How can a binder cover greasy side chains without stranding the charged ones beside them? That is the problem posed by a DUF4170 domain-containing protein from Acetobacteraceae, whose site mixes both across a helix, a loop and a strand. All structures and outcomes here come from computation, not from an assay.

Target sequence: MNDPLASREIWVVWGGIFRDTSFTDLEAGTEELHGPFHSLADAEKVWLERMRRMVDIASHRLFVLRAVPAAGNTP

Starting nanobody: EVQLVESGGGLVQPGGSLRLSCAASGGTLSNSFAGWFRQAPGKEREFVAAITMRFGITAYADSVKGRFTISADNSKNTAYLQMNSLKPEDTAVYYCAKLQPDSDPDWGQGTLVTVSS

Structure prediction before any mutation:
């Protein structure tokens, strides 16, 4: 859900189960991506719903990430 | 490094109520999530409730929905769990946690809730 007014907030929740706790390589088939969201509140809500099941899995991490349009494109 | 201290646990009859508190020190709960988890003897720790400290958005385990209410007071750096209509299956050690997306949780030491039949 892209907003042509590129100054609007775009958020995603991304991650999965990583091969180890350095969080550099995802275990195959575990990647998850949620979004886009247009507010931090919506992203945090989804993070909370996912985290509740995964908090005890040390190699699992979900990040709340703010996205911007690529390279200088104007609205 | 935040330190979390739970209080409010105890013995209560079925149908009763308790209010748990989780006070943070050495750091803030703001910009994070506060959560409650519980572990009964011989069982895995399970999620109970959580709240976003920024927005007050809540989530609950199905087994407690409608009976438990999580809330927070940023000015006191404290999260609360109001537990109503308690059942024997709610008996557990309740742990408070500070949760955030890019790091491991900080855990409290736990407070025991016993619901005697």
């Amino acid at each position: 859900m892209n907003d042509p007014l590129a100054s609007r907030e775009i958020w995603v929740v991304w991650g999965g189960i990583f091969r180890d706790t350095s969080f550099t390589d995802l275990e195959a088939g575990t990647e998850e991506l949620h979004g886009p969201f247009h507010s931090l509140a919506d992203a945090e809500k989804v993070w909370l719903e996912r985290m509740r099941r995964m908090v005890d899995i040390a190699s699992h991490r979900l990040f709340v990430l703010r996205a911007v349009p690529a390279a200088g494109n104007t609205p | 490094e935040v330190q979390l201290v739970e209080s409010g646990g105890g013995l209560v009859q079925p149908g009763g109520s308790l209010r748990l508190s989780c006070a943070a020190s050495g750091g803030t709960l703001s910009n994070s999530f506060a959560g409650w988890f519980r572990q009964a003897p011989g069982k895995e720790r399970e999620f109970v409730a959580a709240i976003t400290m920024r927005f007050g958005i809540t989530a609950y385990a199905d087994s407690v929905k409608g009976r438990f209410t999580i809330s927070a007071d940023n000015s006191k750096n404290t999260a609360y769990l109001q537990m109503n209509s308690l059942k024997p299956e709610d008996t557990a050690v309740y742990y408070c946690a500070k949760l955030q997306p890019d790091s491991d949780p900080d855990w409290g030491q736990g407070t025991l809730v016993t619901v005697s039949s």

Numbering runs sequentially along each chain, without an antibody scheme. Each step makes substitutions in the nanobody's parent sequence, the best design up to that point.

## Step 1

Problem: Does F to M at position 55 damage the interface?

Solution: Yes, predicted binding suffers greatly. In CDR2, F55 rests on L40, A41 and E44 of the target helix. With methionine, no reliable complex emerges, suggesting that a flexible chain cannot replace the flat ring.

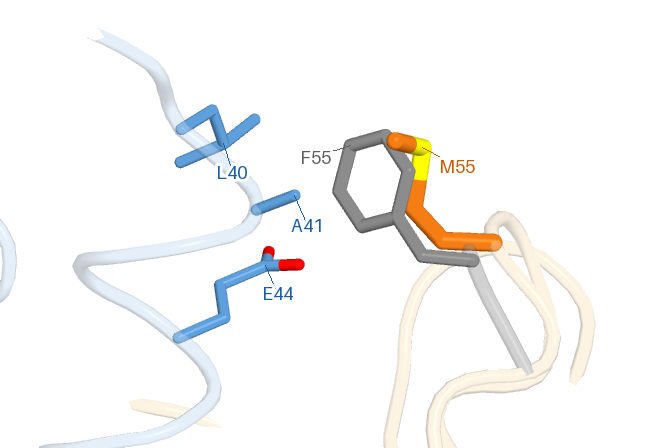
F to M at position 55 beside target L40, A41 and E44, with the old side chain gray, the new orange and the target blue. Only one of the repeated predictions is pictured each time, with dashes for its possible hydrogen bonds; only those that persist from model to model count as bonds in the text.

## Step 2

Problem: What happens to binding with D to Q at position 104?

Solution: It probably stays level. This CDR3 residue trades a salt bridge with target R61 for a hydrogen bond to the target's A58 backbone, while binder P105 gains contact with target V55. The changes may offset each other.

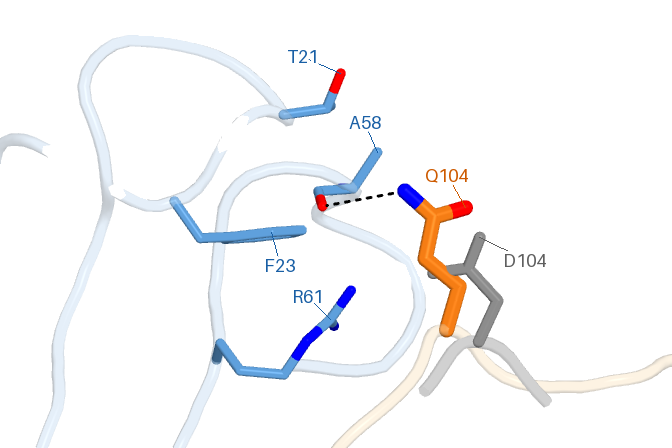
D to Q at position 104, near target A58 and R61.

## Step 3

Problem: Would discarding P to V at position 101 mean missing a better binder?

Solution: No, predicted binding is about the same. Valine keeps this CDR3 proline's contacts with target W47 and V64 and adds F63. Similar in size, it presumably covers little extra surface.

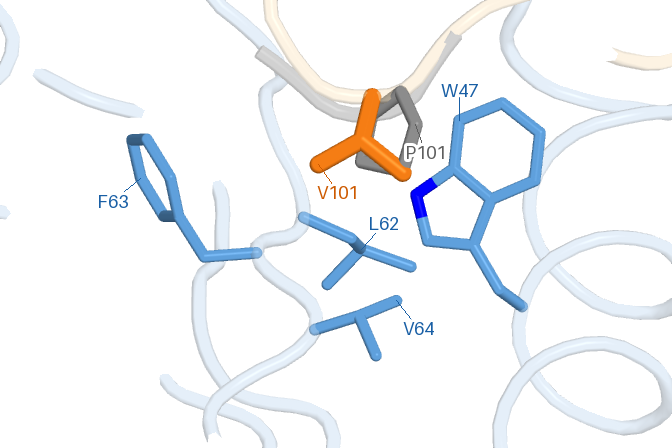
P to V at position 101, near target W47, F63 and V64.

## Step 4

Problem: True or false: F to L at position 55 weakens binding.

Solution: True, predicted binding is far weaker. Leucine, like methionine, leaves no dependable pose. Hydrophobicity alone seems insufficient against target L40, A41 and E44.

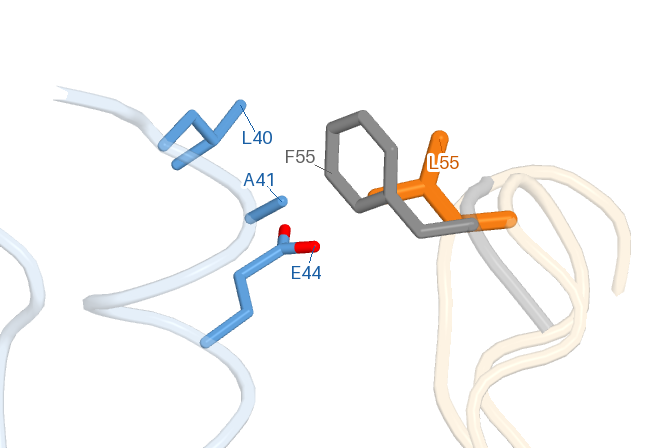
F to L at position 55, near target L40, A41 and E44.

## Step 5

Problem: How does binding compare after A to L at position 59?

Solution: It is predicted to be tighter. In CDR2, alanine touches only target L48, whereas leucine also reaches E49 and R52, probably filling space along the helix. This variant becomes the parent sequence.

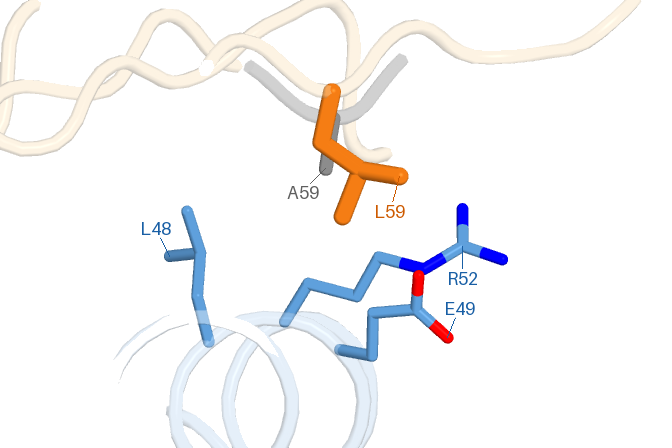
A to L at position 59, near target L48, E49 and R52.

## Step 6

Problem: Does I to W at position 57 strengthen, weaken or preserve binding?

Solution: It preserves it, by this estimate. The CDR2 side chain keeps target K45 and exchanges A41 for L48, so the added bulk seems only to relocate the packing.

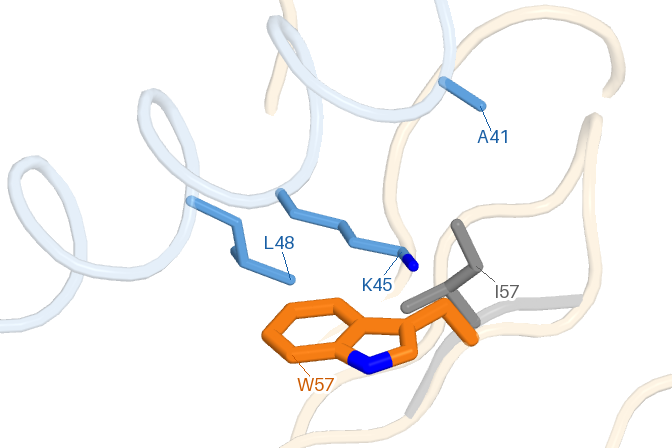
I to W at position 57, near target A41, K45 and L48.

## Step 7

Problem: Does L to I at position 99 harm the interface?

Solution: Yes, binding likely suffers. Both side chains meet target W47 from CDR3, but the pose moves. Isoleucine branches nearer the backbone and may fit less comfortably.

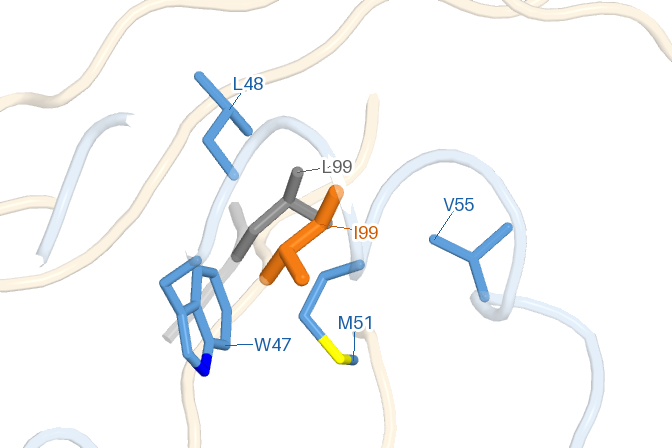
L to I at position 99, near target W47 and M51.

## Step 8

Problem: What follows from T to H at position 52, L to W at 59 and P to Y at 101 together?

Solution: Predicted binding deteriorates sharply, leaving no trustworthy pose. In the parent sequence, CDR2's T52 grazes target E44 and L48, L59 lies along the helix, and P101 meets target W47 and V64. Three larger side chains may crowd the interface, but none can be blamed individually.

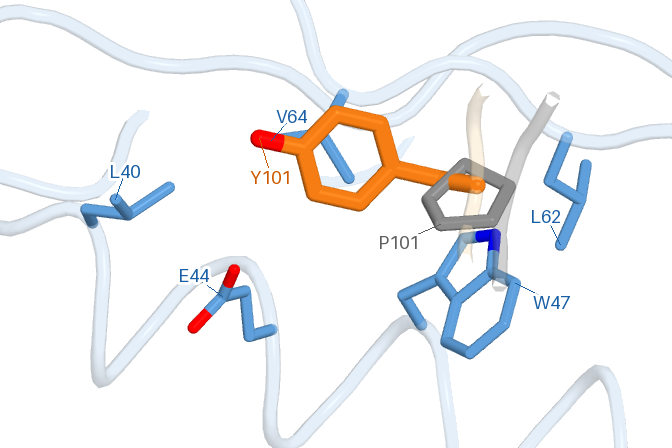
P to Y at position 101, near target E44, W47 and V64.

## Step 9

Problem: Would discarding R to G at position 54 mean missing a better binder?

Solution: No, predicted binding declines steeply, with no credible complex. CDR2's R54 packs against target L40 and forms a salt bridge with E44. Glycine can do neither and may also loosen the loop.

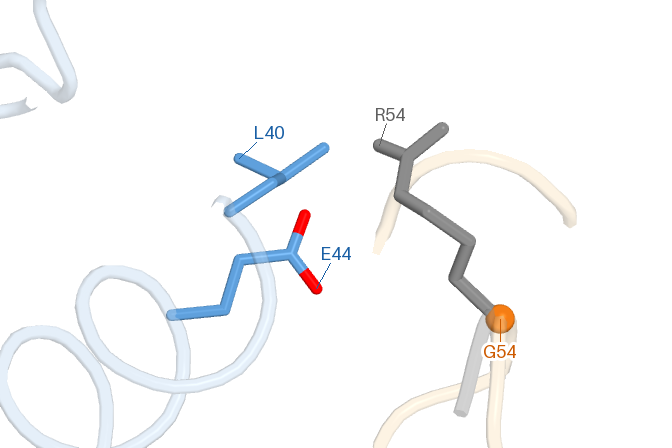
R to G at position 54, laid onto the earlier pose near target L40 and E44.

## Step 10

Problem: True or false: S to L at position 103 weakens binding.

Solution: True, according to the prediction. Either CDR3 residue merely brushes target R61, but the pose shifts and binder I57 loses target A41. The local contacts do not explain why.

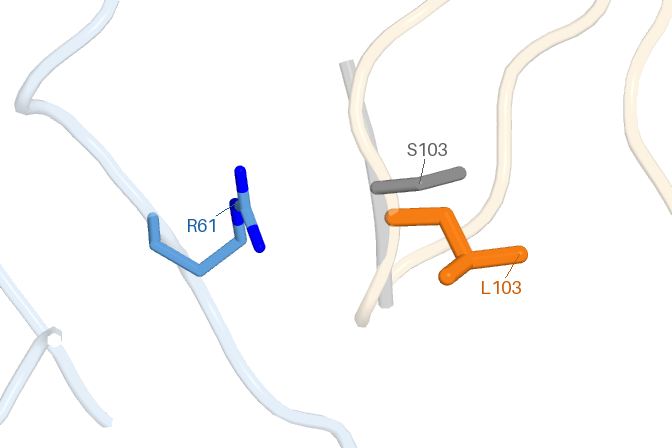
S to L at position 103, near target R61.

## Step 11

Problem: How does binding compare with F to S at position 33, F to K at 55 and L to W at 59 together?

Solution: It is predicted to be far weaker, with no convincing pose. The substitutions remove CDR1's ring from target E44, W47 and L48, remove the F55 ring and enlarge position 59. Steps 1 and 4 suggest that losing F55 could suffice.

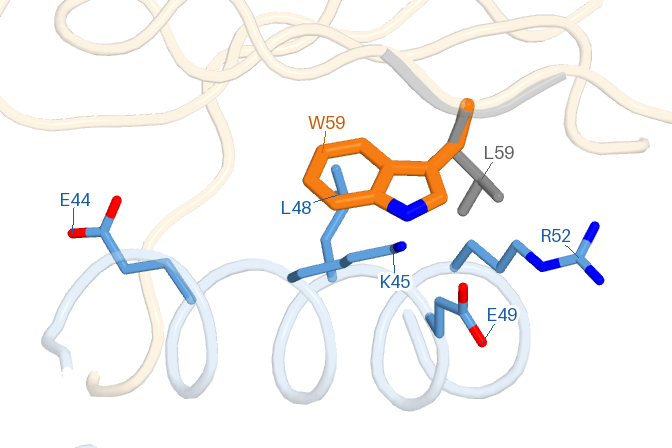
L to W at position 59, laid onto the earlier pose near target L48, E49 and R52.

## Step 12

Problem: Does Q to D at position 100 strengthen, weaken or preserve binding?

Solution: It is expected to preserve it. Both CDR3 residues only skim target W47, so the new charge probably stays clear of the packed surface.

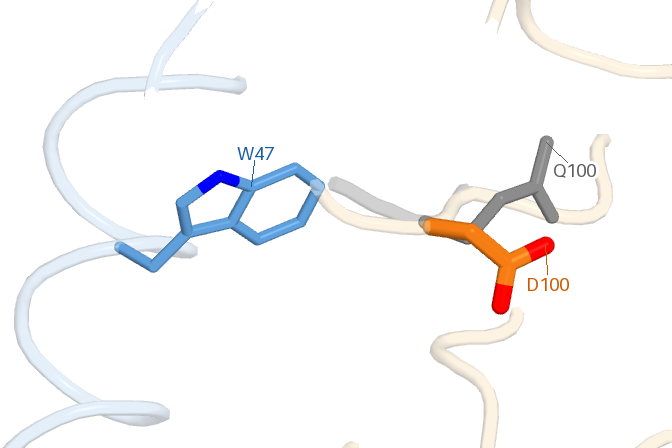
Q to D at position 100, near target W47.

## Step 13

Problem: Does L to E at position 99 damage the interface?

Solution: Yes, predicted binding suffers severely, and no reliable pose remains. Replacing leucine against target W47 would probably bury an unpaired charge. With step 7, this suggests that both shape and hydrophobicity matter here.

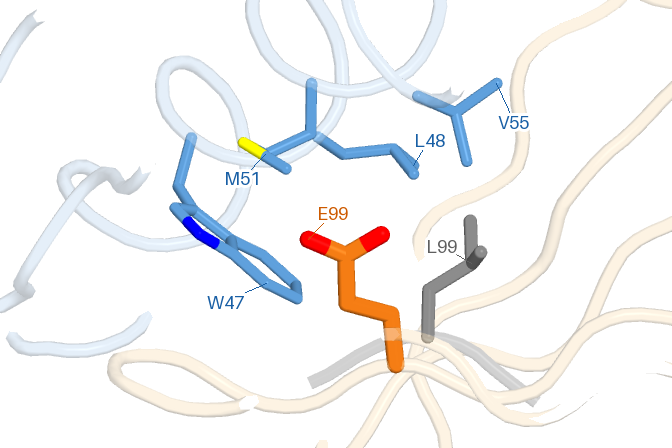
L to E at position 99, near target W47 and M51.

## Step 14

Problem: What happens to binding with L to Q at position 59?

Solution: It probably improves. Glutamine retains packing against target L48 and E49 and adds hydrogen bonds to target R52 and the K45 backbone. It seems to combine leucine's reach with a polar tip suited to these neighbors. Binder R54 gains packing on target E44, while binder I57 loses A41. The substitution is carried forward.

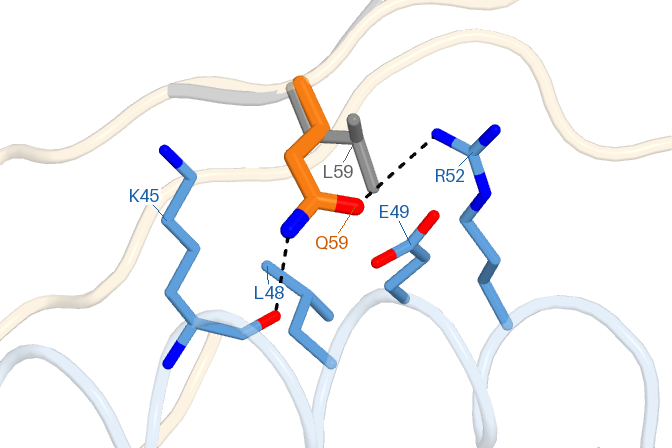
L to Q at position 59, near target K45, L48, E49 and R52.

## Step 15

Problem: Would discarding P to F at position 101 mean missing a better binder?

Solution: Yes, it is predicted to bind better. Proline here touches target W47, while phenylalanine spans E44, W47 and V64. The ring plausibly covers more of the surface between helix and strand than proline or valine can. F101 joins the parent sequence.

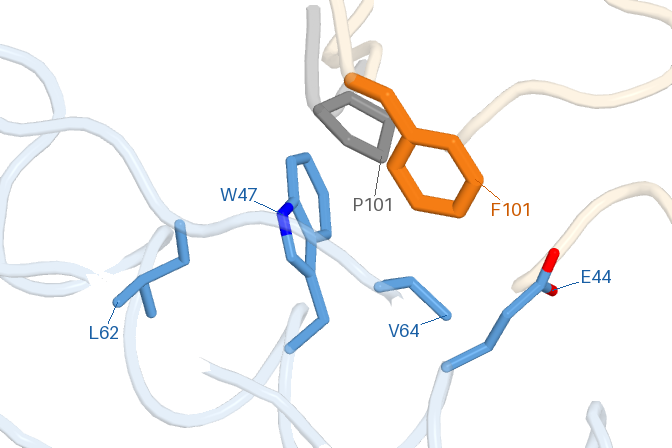
P to F at position 101, near target E44, W47 and V64.

## Step 16

Problem: True or false: combining T to S at position 52, I to W at 57 and D to Q at 104 weakens binding.

Solution: False, predicted binding holds. Binder S52 and W57 both hydrogen-bond to target E44, W57 extends its packing from K45 to E44 and L48, and binder F101 reaches target L40. Q104 again swaps the target R61 salt bridge for the A58 backbone. These new contacts bring no clear gain, and the parent sequence stands.

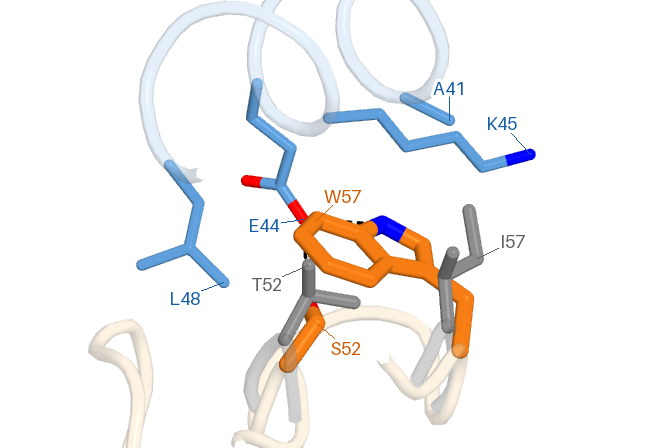
I to W at position 57 and T to S at 52, near target E44, K45 and L48.

## Step 17

Problem: How does binding compare with D to G at position 102, S to R at 103 and D to Q at 104 together?

Solution: It is predicted to be tighter. Where D102 only grazes target R61, G102 forms a backbone-to-backbone hydrogen bond with target L62. R103 lightly touches target M51 and R61. Q104 gives up the salt bridge but bonds to the target's A58 backbone and packs against A58 and R61, while binder P105 gains target M51. Glycine may let CDR3 approach the strand, though its share is not isolated. All three are carried forward.

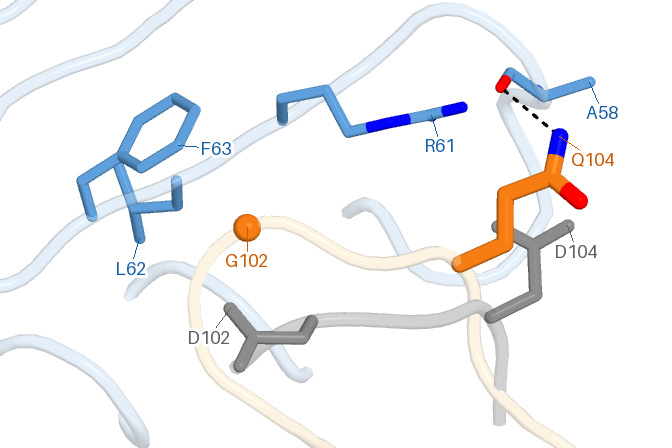
D to Q at position 104 and D to G at 102, near target A58, R61 and L62.

## Step 18

Problem: Does T to S at position 52 strengthen, weaken or preserve binding?

Solution: It preserves it, by this estimate. Serine turns a glancing contact into a hydrogen bond with target E44, and binder F101 gains target L40. However, binder R54 loses L40 and binder Q59 loses target E49, perhaps cancelling the benefit. T52 stays.

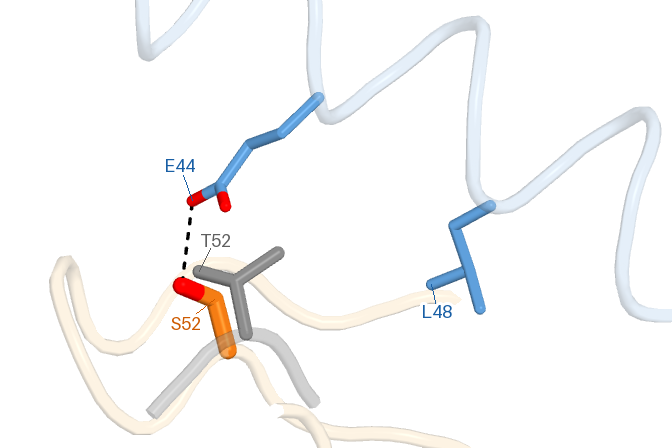
T to S at position 52, near target E44 and L48.

## What the target wants

The best design comes from step 17, carries Q59, F101, G102, R103 and Q104, and is predicted to bind far better than the starting nanobody.

Final sequence: EVQLVESGGGLVQPGGSLRLSCAASGGTLSNSFAGWFRQAPGKEREFVAAITMRFGITQYADSVKGRFTISADNSKNTAYLQMNSLKPEDTAVYYCAKLQFGRQPDWGQGTLVTVSS

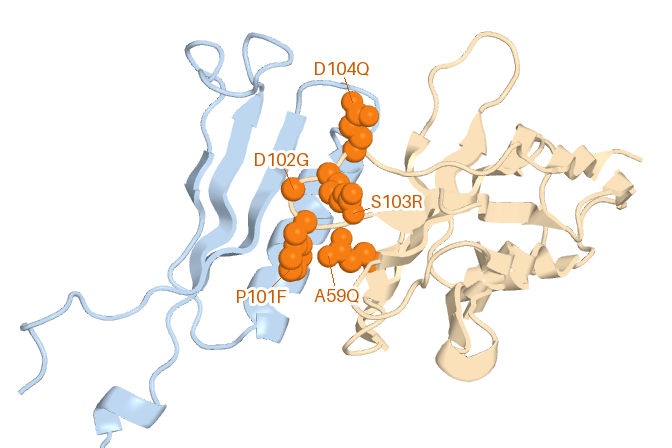
The final complex, with the target pale blue, the binder pale orange and side chains differing from the start as orange spheres.

Along the target helix, the predictions favor a binder with phenylalanine at 55 over L40 and A41, arginine at 54 paired with E44, and leucine at 99 against W47. They also favor glutamine at binder position 59, for packing plus hydrogen bonds, and phenylalanine at 101, bridging target W47 and V64. Near the target's loop and strand, they prefer G102, R103 and Q104 as a set.

Binder F33 and the framework contacts with target R52, V55 and D56 persist, though none is tested alone. Binder positions 52, 57 and 100 tolerate the single substitutions tried. The predictions argue against losing the ring at 55 or the arginine at 54, placing isoleucine or glutamate at 99 or leucine at 103, and enlarging 52, 59 and 101 all at once.